Biochemist: The target is a MerR-family heavy metal-dependent transcriptional regulator from Alphaproteobacteria: MLPIGDLAKQSGVKIPTIRYYESIGLLPEPARSEGNRRLYPPEAVRRLRFIRHARELGFEIGAIRRLAQMAQNPGEPCCEADRLARERLSEIEDKIARLAAQRDELVRMIGDCAHGRVADCRVIDVLDDHDKCLHREH

The starting design is a 65-residue minibinder: MTLRELIKRMYDLMGIKIEEKGLPLEEAGAETLDELEAKDMDEGEMYMVVDEMLKYEKKIKEANQ

Predicted complex (target, then binder):
């Protein structure tokens, strides 16, 4: 059994965040010692690492709750986990496309700049008037 | 940063994430804590921030019923 400080160190999740996860039901409430201190089983380290990794991949809390439940029931079909992962992948692919379009627009704007004054700068001109933007649609 | 300033910043961040970004409450709360914890704040003060944030979330949930 671990006190909350050791749990935080081993999981890489800060203590206030651990408390928040408990309060929203993402981490089960711990046992209490005779001194009324929270004591966590070693499995809590794995759960917090799981939550942290899913957060790093951009899964929302609701999806993480479902994924964590499925991880505790390995005999269940994985079709919901596959669906959640595919949804997140699609979101990432859309973001990559948008970032690539933004990169391309900046490359063109920088290439058009002739090292002139601000009044002649394509970067300023495009940002000042959205009708001049080369990427009006997504 | 004082506790009062920290709580004000928590409310400002929650407002942006809920109203401007449209995040669900629990996601807004998790992101807000990530941002506040990056500043190496006093742990006891952060407990108070979590308490205040949970009270705020409860009020919003009750107002939506």
């Amino acid at each position: 059994m671990l006190p909350i400080g050791d749990l935080a160190k081993q999981s890489g999740v800060k203590i206030p965040t651990i408390r928040y996860y408990e309060s929203i039901g993402l981490l089960p409430e711990p046992a209490r010692s005779e001194g009324n201190r929270r004591l966590y089983p070693p499995e809590a380290v794995r759960r917090l690492r799981f939550i942290r990794h899913a957060r790093e991949l951009g899964f929302e809390i609701g999806a993480i709750r479902r994924l964590a439940q499925m991880a505790q029931n390995p005999g269940e079909p994985c079709c919901e986990a596959d669906r959640l992962a595919r949804e997140r992948l699609s979101e990432i692919e859309d973001k990559i496309a948008r970032l690539a379009a933004q990169r391309d627009e900046l490359v063109r704007m920088i290439g058009d700049c002739a090292h002139g004054r601000v009044a002649d700068c394509r970067v300023i001109d495009v940002l000042d008037d959205h009708d001049k933007c080369l990427h009006r649609e997504h | 940063m004082t506790l009062r300033e920290l709580i004000k910043r928590m409310y400002d961040l929650m407002g942006i994430k809920i109203e401007e970004k449209g995040l669900p409450l629990e996601e807004a709360g998790a992101e807000t804590l990530d941002e506040l914890e990056a500043k190496d704040m006093d742990e006891g003060e952060m407990y108070m921030v979590v308490d205040e944030m949970l009270k705020y979330e409860k009020k919003i949930k009750e107002a939506n019923q």

Where do they meet?

Structural biologist: On a mostly helical patch of the target, where Ile15, Pro16, Tyr20, Ile24 and Ile61 offer hydrophobic surface and Lys14, Arg19, Arg55 and Arg65 supply positive charge. Binder helix 2 forms salt bridges with target Arg55 and Arg65, while helix 3 lies along the target's stretch from Ile15 to Ser23. Every structure and binding outcome here is a computed prediction, untested by experiment.

Biochemist: How does p.Met41Pro in the binder change affinity for the target?

Structural biologist: It is predicted to lower it sharply. Binder Met41 sits in a loop with no lasting target contact, yet the proline variant has no reliable placement. The contacts don't explain that; proline may restrict the loop between the two binding helices.

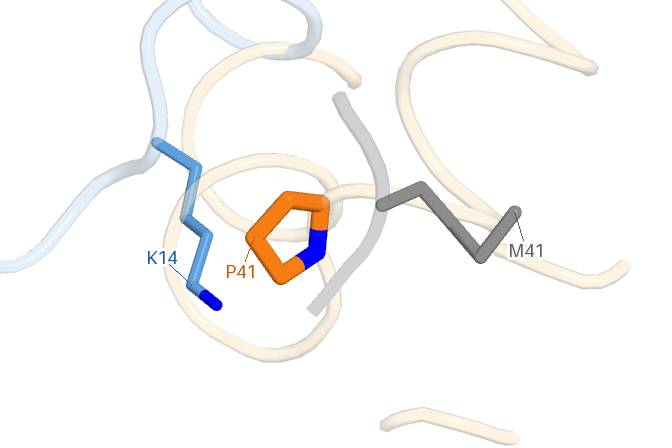
The p.Met41Pro change overlaid on the earlier pose near target Lys14, with the old side chain gray, the new one orange and the target blue. Dashes in these pictures mark polar contacts in a single prediction; the text goes by what most predictions agree on, which may be fewer bonds.

Biochemist: Would you keep the p.Glu57Met variant or drop it?

Structural biologist: Keep it; predicted binding improves, and it becomes the parent sequence. On helix 3, methionine gives up glutamate's hydrogen bond to target Tyr20 but still lies against the ring, which may suit an uncharged neighbour better. Elsewhere, binder Asp34 and Leu36 gain backbone hydrogen bonds with target Lys14, and binder Met46 reaches target Ile15, while binder Glu37 loses some contacts.

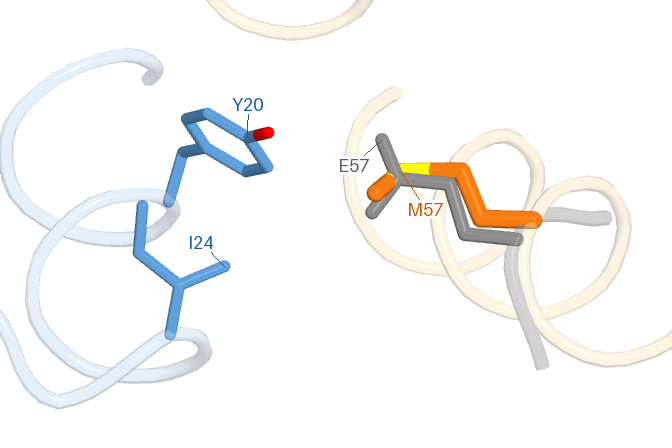
The p.Glu57Met change beside target Tyr20 and Ile24.

Biochemist: Where does a design with p.Met46Ile, p.Tyr47Trp and p.Leu54Gln land relative to the parent sequence?

Structural biologist: Far below it in the predictions, with no convincing bound arrangement. In the parent's helix 3, Met46 covers target Ile15 and Pro16, Tyr47 meets target Arg19, and Leu54 touches target Tyr20 and Ser23. Added branching, bulk or polarity could each spoil that fit.

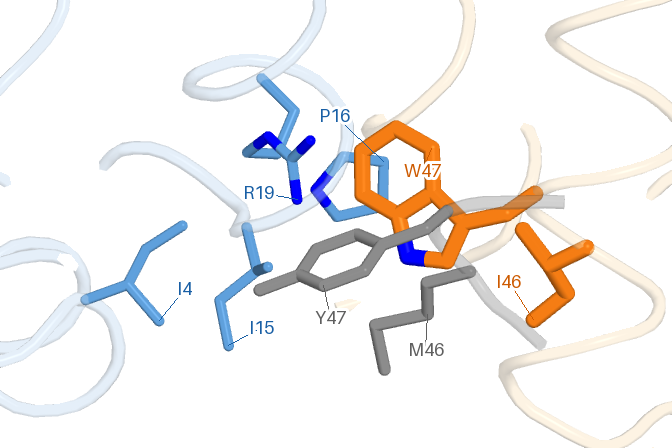
The p.Tyr47Trp and p.Met46Ile changes on the parent's pose, with target Ile4, Ile15, Pro16 and Arg19.

Biochemist: Say we put p.Leu36Asp and p.Tyr47Ala into the binder. Gain, loss, or no real change?

Structural biologist: A large predicted loss, leaving the binder's position uncertain. Leu36 on binder helix 2 makes a backbone hydrogen bond with target Lys14, which aspartate could in principle retain. Alanine removes the ring resting against target Arg19, a plausible cost, though neither change is isolated.

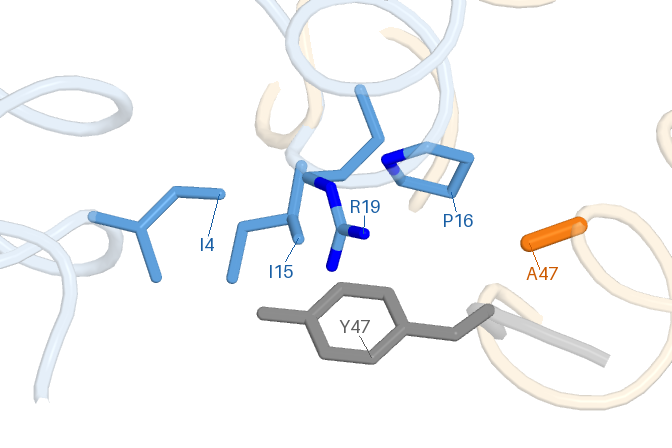
The p.Tyr47Ala change on the parent's pose, with target Ile4, Ile15, Pro16 and Arg19.

Biochemist: By your best estimate, does p.Ala30Asp with p.Met53Phe strengthen, weaken or preserve binding?

Structural biologist: Weakens it greatly, by this prediction, and no dependable complex emerges. Binder Ala30 fits against target Ile61, and binder Met53 against target Tyr20. A charge beside isoleucine may be costly, as may a rigid ring replacing a flexible chain.

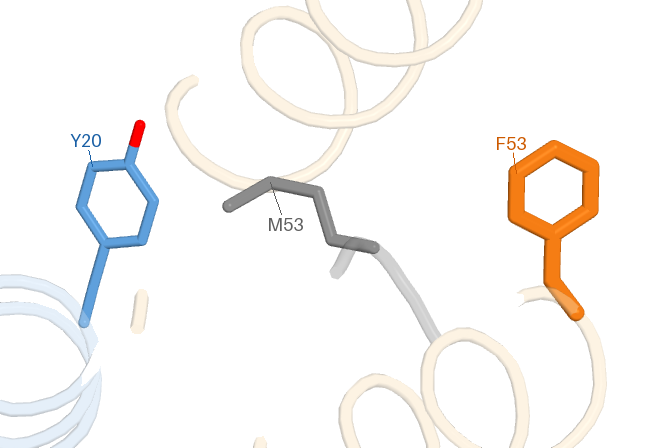
The p.Met53Phe change on the parent's pose, beside target Tyr20.

Biochemist: Is binding diminished with p.Glu26Tyr and p.Asp34Arg?

Structural biologist: Yes, severely in the model, which cannot settle on a placement. Binder Glu26 and Asp34, both on helix 2, pair with target Arg65 and Arg55 respectively. The changes remove both acids, and the new arginine probably repels target Arg55.

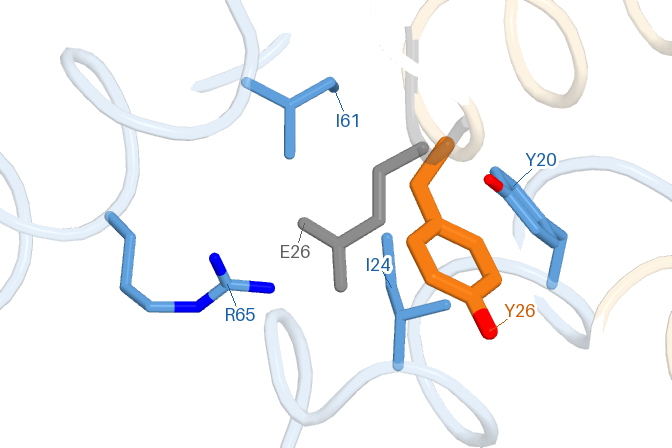
The p.Glu26Tyr change on the parent's pose, among target Tyr20, Ile24, Ile61 and Arg65.

Biochemist: What does p.Glu26Asp alone do to affinity?

Structural biologist: It is expected to lower it steeply, with no trustworthy bound structure. Besides its salt bridge to target Arg65, binder Glu26 lies against target Ile24 and Ile61 and makes a backbone hydrogen bond with target Tyr20. Aspartate keeps the charge but is one methylene shorter, so reach appears to matter.

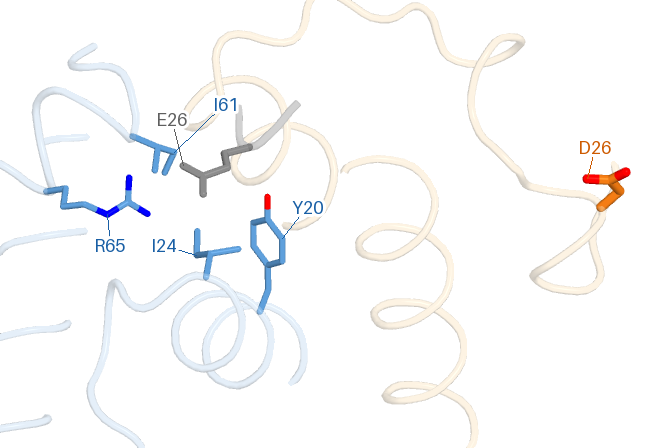
The p.Glu26Asp change on the parent's pose, among target Tyr20, Ile24, Ile61 and Arg65.

Biochemist: Would you keep or drop p.Val50Phe?

Structural biologist: Drop it; predicted binding suffers badly. Val50 on binder helix 3 nestles against target Pro16 and Tyr20, whereas the phenylalanine design finds no well-defined fit. The ring is probably too large for that space.

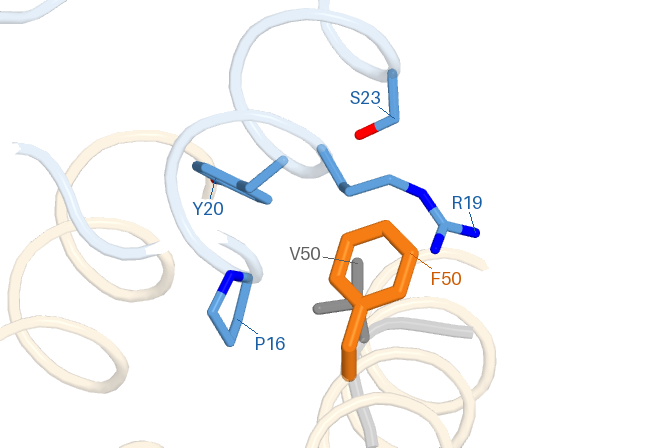
The p.Val50Phe change beside target Pro16, Arg19, Tyr20 and Ser23.

Biochemist: Where does a design combining p.Glu27Gln, p.Leu33Ile and p.Ala38Glu land relative to the parent sequence?

Structural biologist: Above it in modelled binding, and all three helix 2 changes enter the parent sequence. Binder Gln27 loses the salt bridge to target Arg55 but still hydrogen-bonds to the backbone of target Ile61 and touches target Glu60, where a neutral amide may ease repulsion. Binder Ile33 retains target Tyr20 and lets go of target Pro16, while binder position 38 has no persistent contact before or after.

Binder Glu37 also picks up contacts with target Lys14 and Thr17, as those gained earlier by binder Asp34, Leu36 and Met46 disappear. No single change can take the credit.

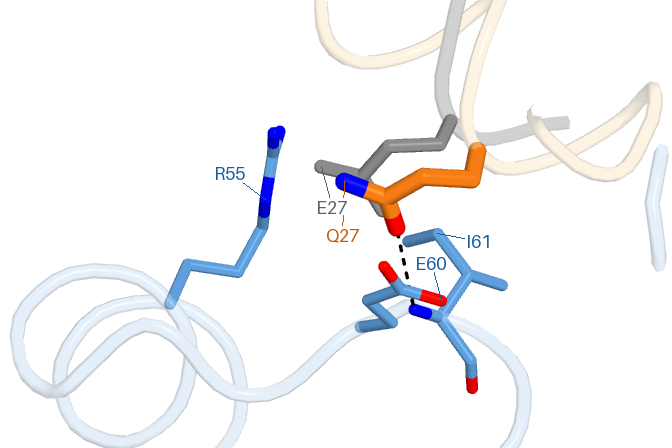
The p.Glu27Gln change beside target Arg55, Glu60 and Ile61.

Biochemist: Say we introduce p.Gln27Glu, p.Tyr47Ala and p.Lys55Ala. Gain, loss, or no real change?

Structural biologist: A heavy computed loss, with the complex unresolved. Binder position 27 regains a negative charge beside target Glu60, and position 47 loses the tyrosine that now both touches and hydrogen-bonds to target Arg19. Binder Lys55, on helix 3, has no regular target partner. Both designs with alanine at 47 fare poorly, which casts suspicion on it without isolating it.

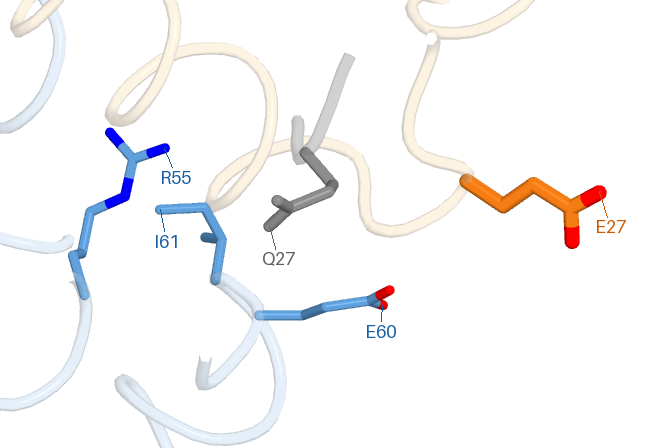
The p.Gln27Glu change on the parent's pose, with target Arg55, Glu60 and Ile61.

Biochemist: Would you estimate that p.Glu37Val with p.Glu43Lys strengthens, weakens or preserves binding?

Structural biologist: Weakens it substantially, as modelled, and no credible placement remains. Binder Glu37 engages target Lys14 and hydrogen-bonds to target Thr17, while binder Glu43, early in helix 3, rests on target Ile15 and Pro16. Valine's side chain cannot hydrogen-bond, and lysine adds positive charge near an already basic surface; either could be responsible.

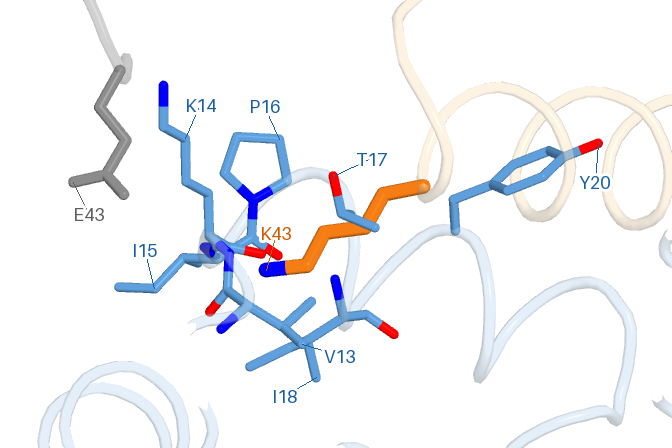
The p.Glu43Lys change on the parent's pose, near target residues including Lys14, Ile15, Pro16 and Thr17.

Biochemist: Is binding diminished in the p.Val50Leu design?

Structural biologist: Yes, greatly in the prediction, though the binder still has a defined position. Leucine keeps valine's contact with target Tyr20 and adds target Arg19, and binder Ala30 gains a backbone hydrogen bond with target Tyr20. However, binder Glu43 comes away from target Ile15 and Pro16. As with phenylalanine, extra bulk seems unwelcome, perhaps because it shifts helix 3.

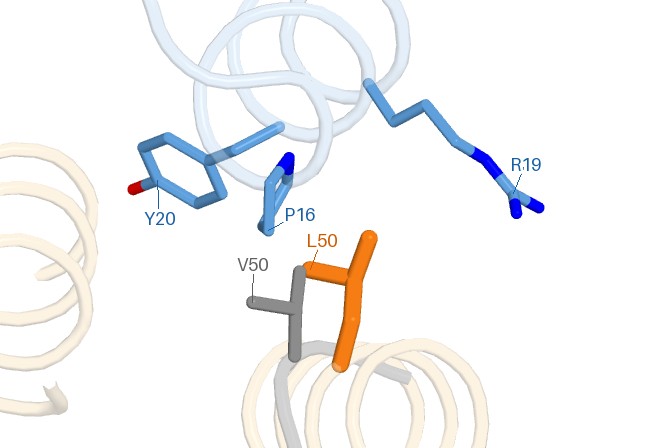
The p.Val50Leu change beside target Pro16, Arg19 and Tyr20.

Biochemist: How do p.Glu26Leu, p.Glu31Tyr and p.Met57Trp together change affinity?

Structural biologist: They are predicted to lower it markedly, leaving no clear binding mode. Leucine cannot reproduce binder Glu26's salt bridge to target Arg65, and tryptophan may crowd target Tyr20 where methionine fits. Binder Glu31, on helix 2, only grazes target Arg55, so it is a less obvious suspect, but the effects can't be separated.

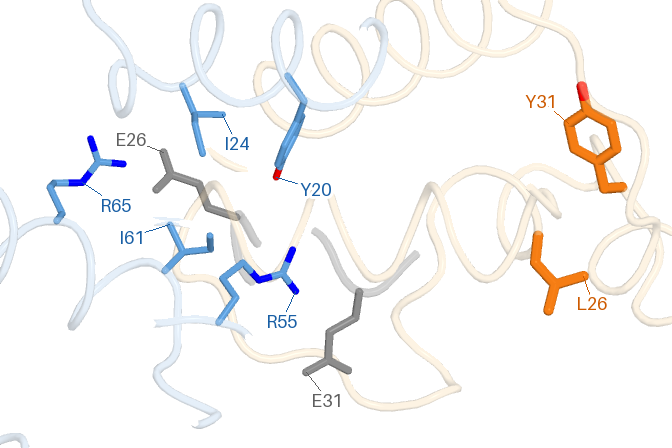
The p.Glu26Leu and p.Glu31Tyr changes on the parent's pose, with target Tyr20, Ile24, Arg55, Ile61 and Arg65.

Biochemist: Would you keep p.Lys17Leu or drop it?

Structural biologist: Either way; predicted binding hardly shifts, and the parent sequence keeps its lysine. This position is on binder helix 1, where neither side chain makes sustained contact with the target.

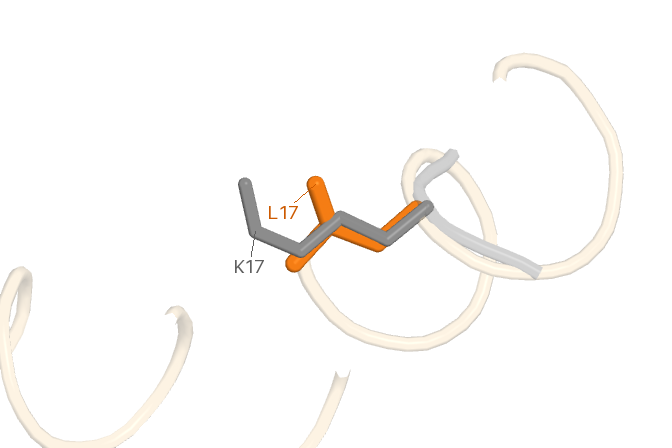
The p.Lys17Leu change, with no target residue near enough to draw.

Biochemist: Where does a design with p.Gly29Met, p.Ala30Gln and p.Tyr47Val land?

Structural biologist: Far below the parent sequence in computed binding, with its placement in doubt. On binder helix 2, Gly29 just brushes target Tyr20 and Ala30 sits against target Ile61, so longer side chains may push the surfaces apart. Valine at binder position 47 may also be too short to reach target Arg19.

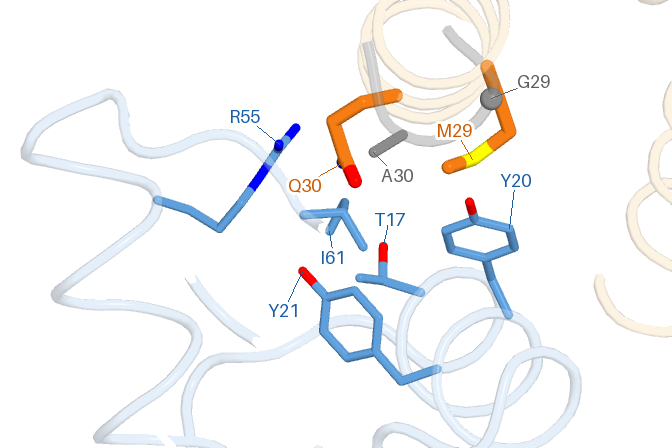
The p.Ala30Gln and p.Gly29Met changes among target Thr17, Tyr20, Tyr21, Arg55 and Ile61.

Biochemist: Say we engineer in p.Glu43Val and p.Met53Phe. Gain, loss, or no real change?

Structural biologist: A large expected loss, with no reliable complex. Valine may not cover target Ile15 and Pro16 as binder Glu43 does, and phenylalanine may fit against target Tyr20 less easily than binder Met53. Each position has now featured in two much poorer designs, though neither is changed alone.

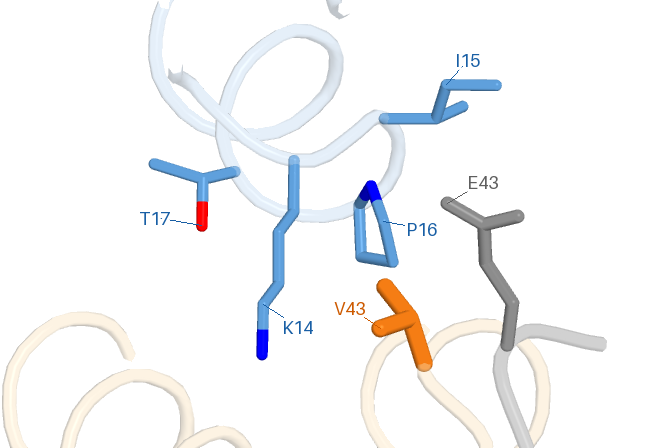
The p.Glu43Val change on the parent's pose, with target Lys14, Ile15, Pro16 and Thr17.

Biochemist: What is your estimate for p.Thr32Val with p.Tyr47Met: does it strengthen, weaken or preserve binding?

Structural biologist: Strengthens it, by this prediction, and both changes join the parent sequence. Binder Met47 gives up tyrosine's hydrogen bond to target Arg19 but still lies against that residue, and now also covers target Ile15 and Pro16. A long, flexible, nonpolar chain plausibly suits that surface. Binder position 32, on helix 2, has no consistent target contact as either residue, though an indirect contribution remains possible.

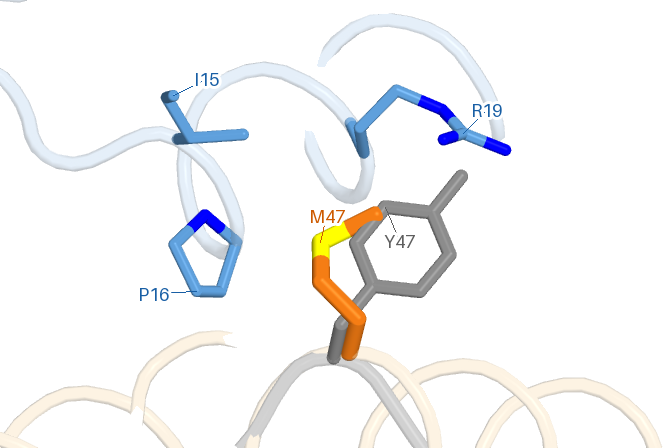
The p.Tyr47Met change beside target Ile15, Pro16 and Arg19.

Biochemist: Which design is best overall?

Structural biologist: The one carrying p.Glu27Gln, p.Thr32Val, p.Leu33Ile, p.Ala38Glu, p.Tyr47Met and p.Glu57Met. It is predicted to bind far better than the starting design, with a confidently modelled interface.

Its sequence is: MTLRELIKRMYDLMGIKIEEKGLPLEQAGAEVIDELEEKDMDEGEMMMVVDEMLKYMKKIKEANQ

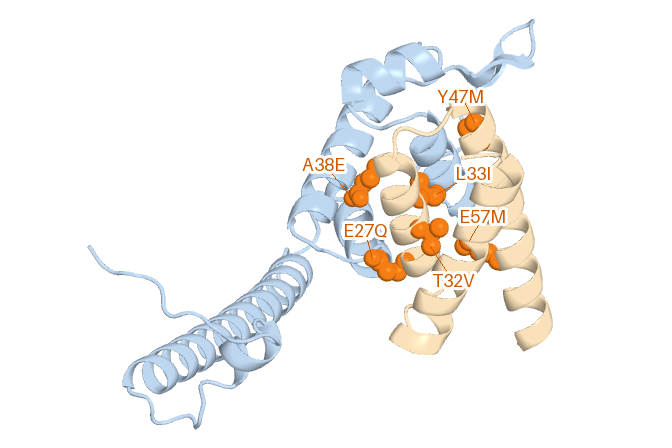
The whole final complex, with the target pale blue, the binder pale orange and the side chains that differ from the start as orange spheres.

Biochemist: So what does this target want from a binder?

Structural biologist: The predictions favor a snug nonpolar surround for target Tyr20, supplied by binder Ile33, Val50, Met53, Leu54 and Met57. Single changes give the clearest evidence: methionine beats glutamate at 57, and valine far outperforms leucine or phenylalanine at 50. Nearby, binder Glu43, Met46 and Met47 cover the patch formed by target Ile15 and Pro16.

Along helix 2, they favor binder Glu26 reaching target Arg65, where even aspartate is no substitute. With less direct support, they also favor binder Asp34 opposite target Arg55, polar Glu37 beside target Lys14 and Thr17, neutral Gln27 at the backbone of target Ile61, and small residues at binder positions 29 and 30.

They argue against enlarging binder position 50, replacing Glu26 or putting proline at 41. Aromatic rings at binder positions 53 or 57, short side chains or tryptophan at 47, and positive charges at 34 or 43 also look risky, although each appears only alongside other changes.